User: How does this minibinder sit on its target, a fimbria/pilus periplasmic chaperone from Escherichia coli?

Starting design: DFDEEDEDEEEDADSMEIWIFARLEHDGQAIFAFYARWVVIKDDEEERKKVLEKYAKKVRKAAEKAIEKYLKR

Target: MSLRCMIVIVLTSLCAGQVHAESGGQIPYPEKSRVIIRQGVDVHTTGSLTVTNPGSRPWLVQAWLENENGVREGHVYPELSRLEASFSRRLLIAPSQSQWSAEREGLNWLVIKLIPSTEPDGRNRLTIPVMLKLKVFLRSLILPSNSGHAAK

This is the structural model for those sequences.
Amino acid sequence: MSLRCMIVIVLTSLCAGQVHAESGGQIPYPEKSRVIIRQGVDVHTTGSLTVTNPGSRPWLVQAWLENENGVREGHVYPELSRLEASFSRRLLIAPSQSQWSAEREGLNWLVIKLIPSTEPDGRNRLTIPVMLKLKVFLRSLILPSNSGHAAK
Amino acid sequence: DFDEEDEDEEEDADSMEIWIFARLEHDGQAIFAFYARWVVIKDDEEERKKVLEKYAKKVRKAAEKAIEKYLKR
Repeated sequence: MSLRCMIVIVLTSLCAGQVHAESGGQIPYPEKSRVIIRQGVDVHTTGSLTVTNPGSRPWLVQAWLENENGVREGHVYPELSRLEASFSRRLLIAPSQSQWSAEREGLNWLVIKLIPSTEPDGRNRLTIPVMLKLKVFLRSLILPSNSGHAAK
Repeated sequence: DFDEEDEDEEEDADSMEIWIFARLEHDGQAIFAFYARWVVIKDDEEERKKVLEKYAKKVRKAAEKAIEKYLKR
């Protein structure tokens, strides 16, 4: 009697039981906890944030920008994407013109919803989405650098 | 530019909110959902990675215990 033949059958059953312990709790994470977007003199610029998937499974990434009142305003590119295992994705953050203030720093929020790919386990499906909420500061710069960079 | 910032406030510039949900479906129907919320203050990329992994494991473990009790009954 070959021990390997009998053990392989039992191990596949045991391995199916071990599937519940998904490959770690590795979750996509942002490179920074906040985003600062500095306005140019003649044009509004976009900000960026890179999200990295260190894990072995793909995630769906959904992202949007909210103003101070929690209302969606502005754009994030891409708004919806698949983030493959071991890949990074750069999100571009484009506030609307009305979100800027010449008198004070605007505070807005980048919301990132992370939805893991999951496989049903028989008749059950456990899904553990993550939502991150990061501060986005809009800084209007009418600056000494524009009035004379070398002027000290 | 942060002259109105209160240094005693927990919300400094380096904070991030984390919400982790657990949603169980049985035969395509939602059975329960719950969430846990944390605020991360440090702006250290490796700590953000570790904190997310730690909290997700806690939520998953709690969800698996709830599933086990549900399936036994």

Model: Binder residues 17 to 25 form a strand that pairs, backbone to backbone, with target residues 133 to 125. A binder helix rests against target Ile27, Tyr29, Leu126 and Ile128. All structures and outcomes here are computed predictions, with no binding measurements behind them. Each mutant is compared with the parent, the best design so far.

User: What does E53D do?

Model: Predicted affinity decreases. Glu53, on the binder's helix, lies against target Gln26, whereas aspartate only grazes target Gly25. The charge is the same, so the shorter reach probably matters.

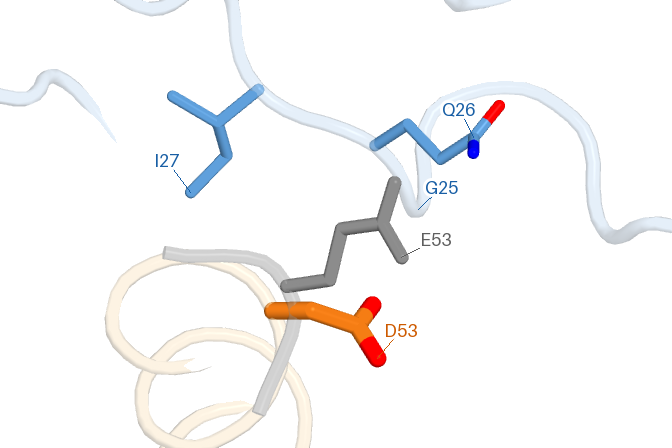
E53D beside target Gly25, Gln26 and Ile27, with the old side chain gray, the new one orange and target residues blue. These views use one predicted model apiece and draw its polar contacts as dashes; the text counts only contacts that most of the models share.

User: And E64N?

Model: The mutant is inferior by the score. This helix position loses its faint contact with target His20 and the binder shifts, though so small a contact hardly explains the result.

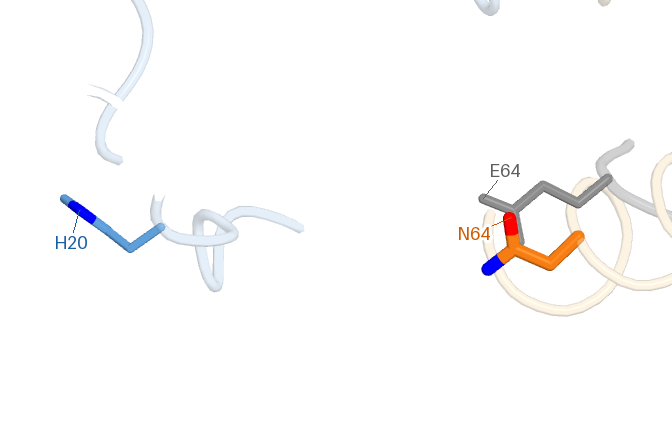
E64N near target His20.

User: What about D12P, S15A and M16I?

Model: Together they decrease predicted affinity. Proline, which restricts the backbone, loses the loop's hydrogen bond to target Lys135. On the strand, Ile16 trades target Pro30 for Ser33 and Leu132. No single change can be blamed.

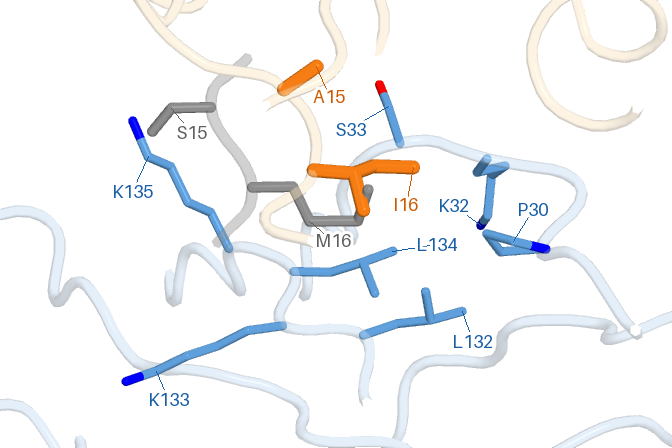
M16I and S15A among target Pro30, Ser33, Leu134 and Lys135.

User: How do I18Y, D27I and R60V fare?

Model: They are far inferior by the score, with no reliable placement of the binder. In the parent, Ile18 touches target Leu132, Asp27 forms a salt bridge with target Arg123, and Arg60 meets target Glu22 and Ile128. Crowding or lost charges could be responsible.

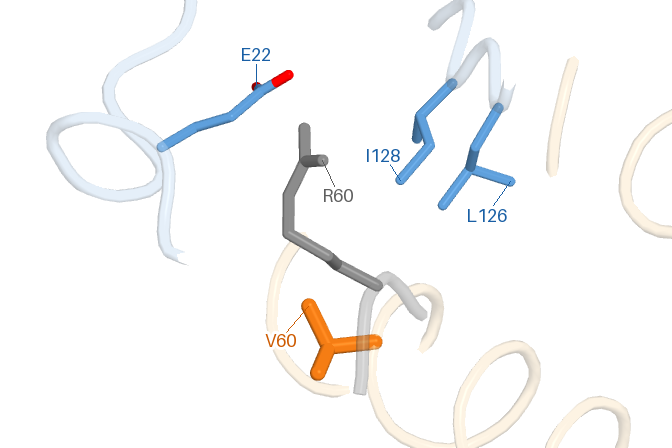
R60V laid onto the parent's pose, near target Glu22, Leu126 and Ile128.

User: What happens with A63H?

Model: Predicted affinity decreases sharply, and the pose becomes uncertain. The helix's Ala63 sits against target Leu126, where a larger, more polar ring probably does not fit.

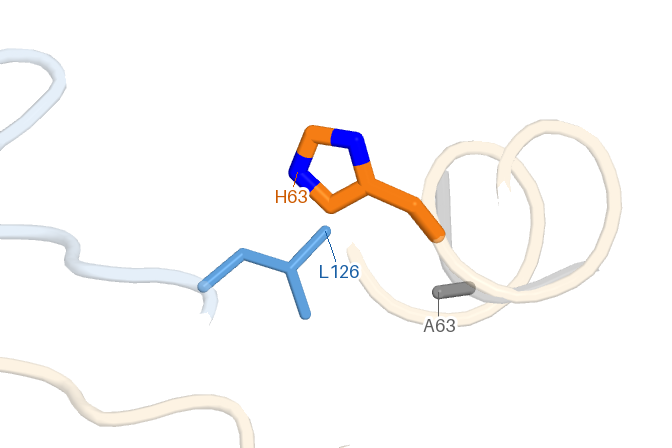
A63H beside target Leu126.

User: And M16I, A22Y and E25D?

Model: This mutant is far inferior by the score and has no dependable pose. All three changes lie in the pairing strand. Ala22 only brushes target Leu126 and Thr127, yet tyrosine may lack room there; its effect is not isolated.

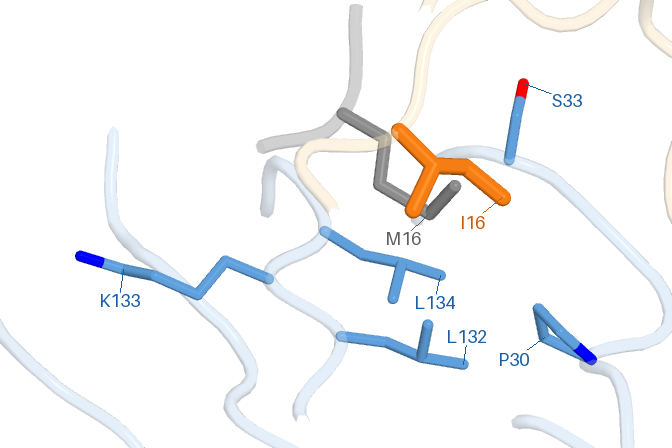
M16I near target Pro30, Leu132 and Leu134.

User: What do D14G, I18L and F21I give?

Model: A decrease in predicted affinity. The loop loses its salt bridge to target Arg34, Leu18 scarcely reaches target Leu132, and Ile21 no longer rests on target Pro129. Backbone hydrogen bonds at 14 and 21 survive, suggesting that side chains matter beyond the pairing.

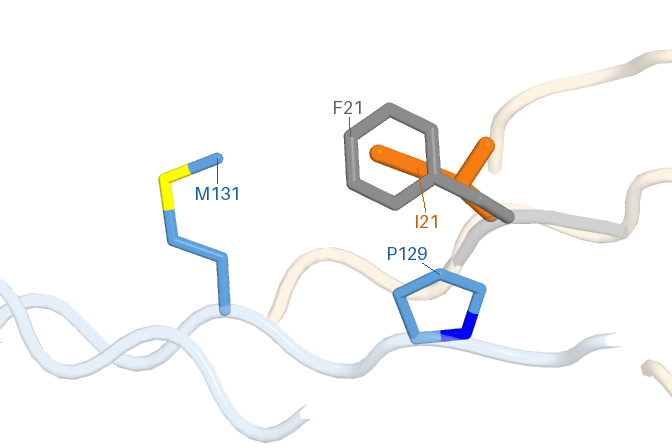
F21I beside target Pro129 and Met131.

User: How about D12N, F21H and A56L?

Model: Predicted affinity is about unchanged, so the parent stays. Asn12 keeps the backbone bond to target Lys135, His21 gives up packing against target Pro129, and Leu56 meets target Ile128 instead of Ile27. New contacts, such as binder Arg48 against target Pro30, may offset the losses.

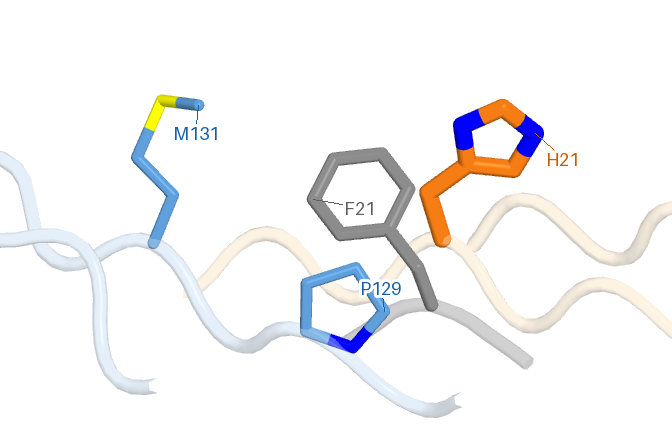
F21H beside target Pro129 and Met131.

User: What does R23L do?

Model: Predicted affinity increases greatly, and this mutant becomes the parent. Leu23 keeps the strand's backbone bond to target Thr127 and adds packing against target Pro129. The binder shifts, bringing its Leu24 against target Asn124. A compact nonpolar side chain probably suits the proline ring better than charged arginine does.

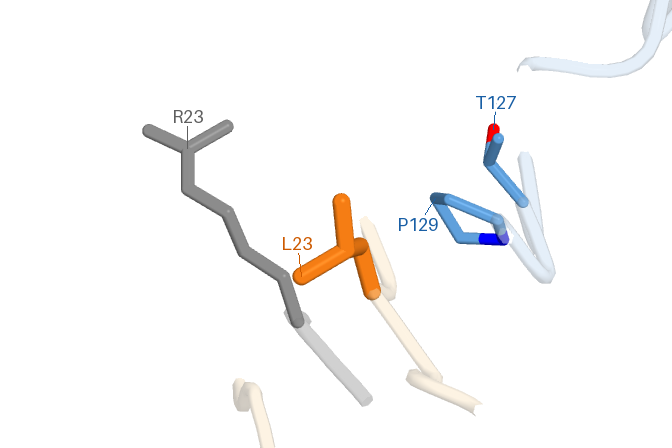
R23L beside target Thr127 and Pro129.

User: And E4F, A13D and R48I?

Model: They are level with the parent by the score and are not kept. Phe4 makes no lasting contact, while Asp13 settles against target Phe137. Ile48 cannot make arginine's hydrogen bonds to the backbone of target Pro30 and Glu31, but still packs against that loop.

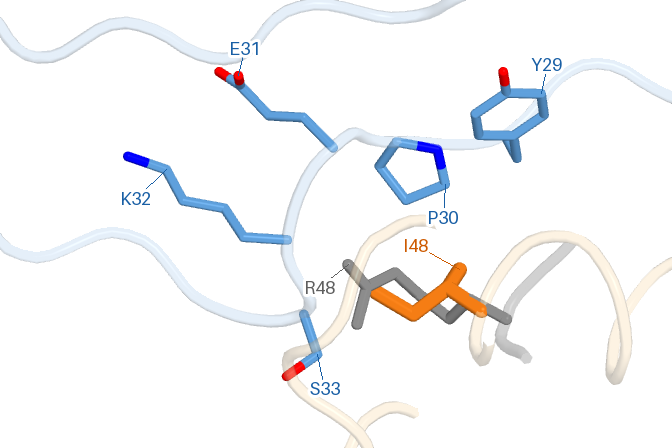
R48I along target residues Tyr29 to Ser33.

User: What about D12N alone?

Model: Predicted affinity holds steady, and the parent stays. The backbone bond to target Lys135 disappears, suggesting that neither it nor this loop charge is essential.

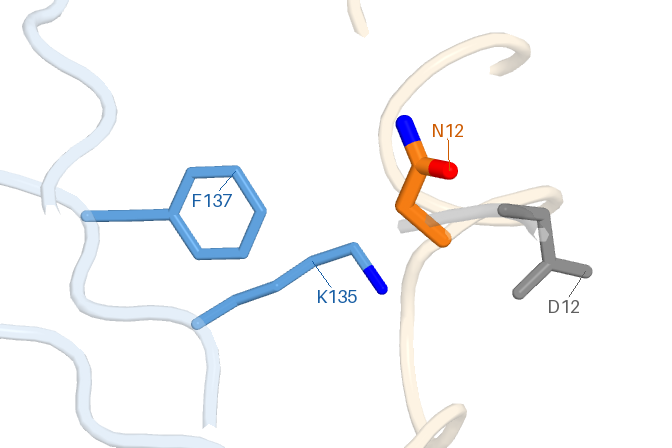
D12N near target Lys135 and Phe137.

User: How do A13Y, I18Y and W19I fare?

Model: By the score, the mutant is far inferior. Tyr13 engages target Arg34, Phe137 and Arg139, and Tyr18 still meets target Leu132. However, Ile19 loses tryptophan's packing against target Met131, and Leu23 leaves target Pro129. The loop's gains apparently cannot make up for a poorly seated strand.

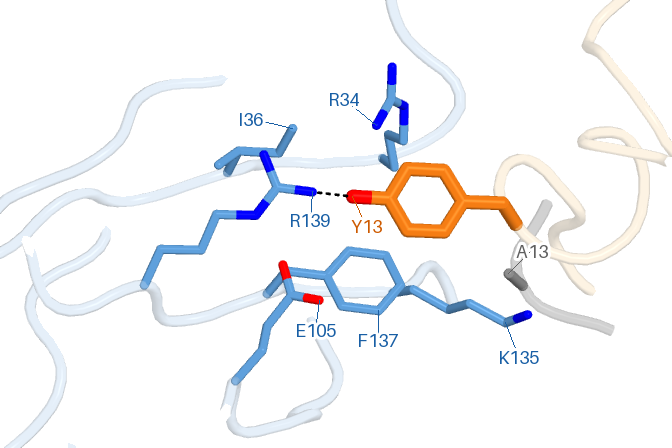
A13Y among target Arg34, Phe137 and Arg139.

User: And M16Q, E17D and E68K?

Model: Predicted affinity decreases steeply. Polar Gln16 only skims target Pro30 and Leu134, where methionine nestles. Asp17 keeps its backbone bond to target Lys133 but loses the packing. Position 68 has no stable contact either way, so the strand changes are the likelier cause.

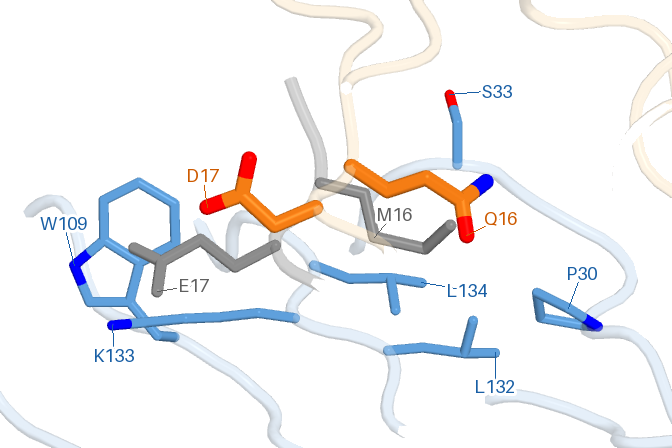
M16Q and E17D near target Pro30, Lys133 and Leu134.

User: What comes of M16I, L24F and K49R?

Model: The mutant is superior by the score, and all three changes carry forward. Ile16 keeps target Leu134 and swaps Pro30 for Ser33. Phe24 retains target Asn124 but leaves Leu126, which binder Ile67 now touches. Arg49, like lysine, lies against target Tyr29 and Pro54. The packing may be snugger overall, but no change earns individual credit.

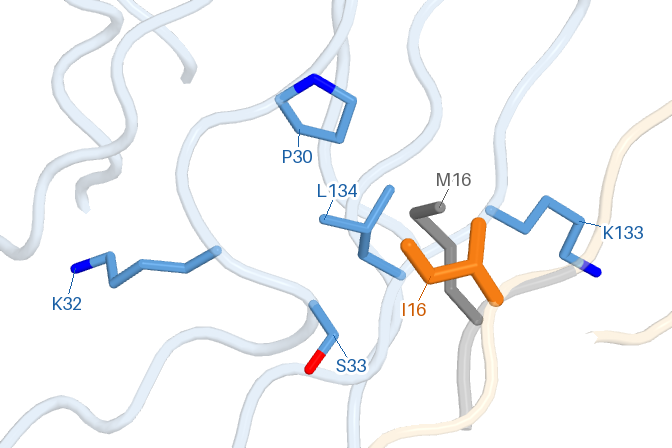
M16I among target Pro30, Ser33 and Leu134.

User: What about E17S, F21M and A56P?

Model: There is a large decrease in predicted affinity. Ser17 loses packing against target Lys133, although Met21 still meets target Pro129 and Pro56 target Ile27. Proline lacks a backbone amide hydrogen and may distort the helix, consistent with binder Glu45 and Arg49 losing contacts.

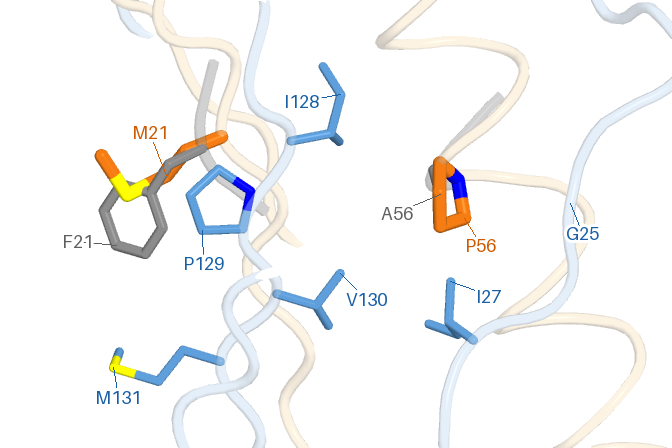
F21M and A56P near target Ile27 and Pro129.

User: And I20V, H26D and A62N?

Model: The mutant roughly ties by the score and is not kept. Smaller Val20 loosens contact with target Val130, while Asp26 replaces histidine's hydrogen bonds with a salt bridge to target Arg123, perhaps compensating. Asn62 stays off the interface.

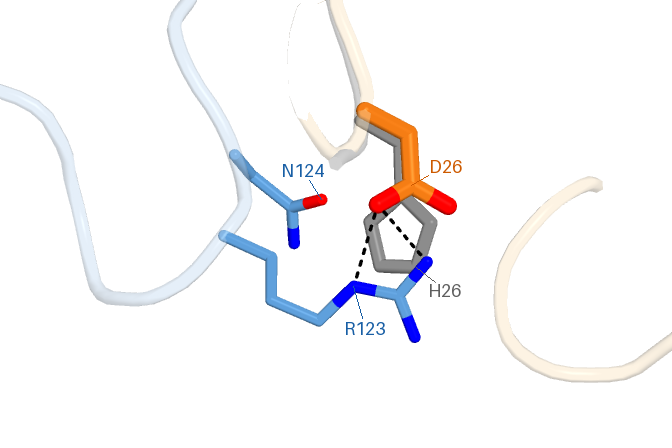
H26D beside target Arg123 and Asn124.

User: What does I16L do?

Model: Predicted affinity is essentially the same, so isoleucine stays. Leucine touches target Pro30 instead of Ser33 and keeps Leu134, which seems to accept either nonpolar shape.

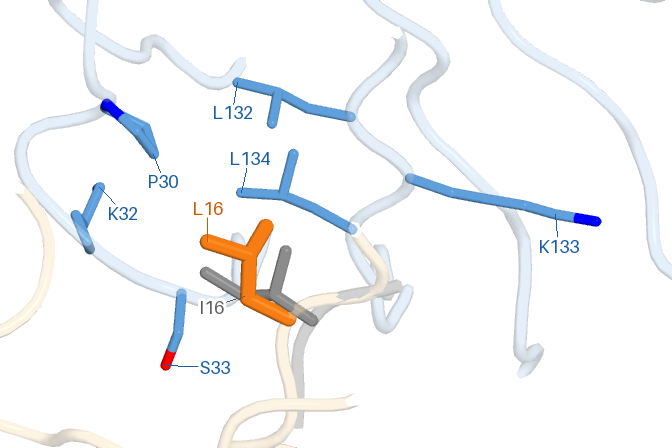
I16L among target Pro30, Ser33 and Leu134.

User: Which design is best overall?

Model: The one carrying M16I, R23L, L24F and K49R, far superior to the start by the score: DFDEEDEDEEEDADSIEIWIFALFEHDGQAIFAFYARWVVIKDDEEERRKVLEKYAKKVRKAAEKAIEKYLKR

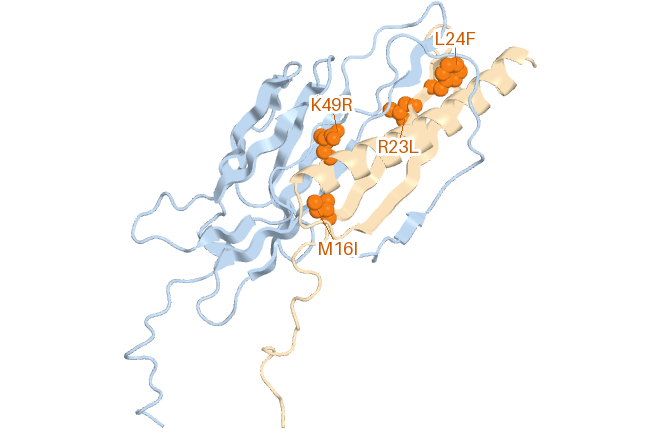
The final complex, with the target pale blue, the binder pale orange and the changed side chains as orange spheres.

User: What does this target want from a binder?

Model: The predictions favor a strand paired along target Arg125 to Lys133 and furnished with nonpolar side chains. The clearest preference is leucine over arginine at binder position 23, against target Pro129. Isoleucine or leucine suits 16, beside target Leu134. Combined changes give less direct support for keeping Glu17, Ile18 and Trp19 against target Lys133, Leu132 and Met131, and for Phe24 with Arg49.

On the helix, they favor a small residue at 63, facing target Leu126, and glutamate at 53 and 64. They disfavor bulk at 63 and, less certainly, proline at 56, tyrosine at 18 or 22, a polar residue at 16 and a shortened side chain at 17.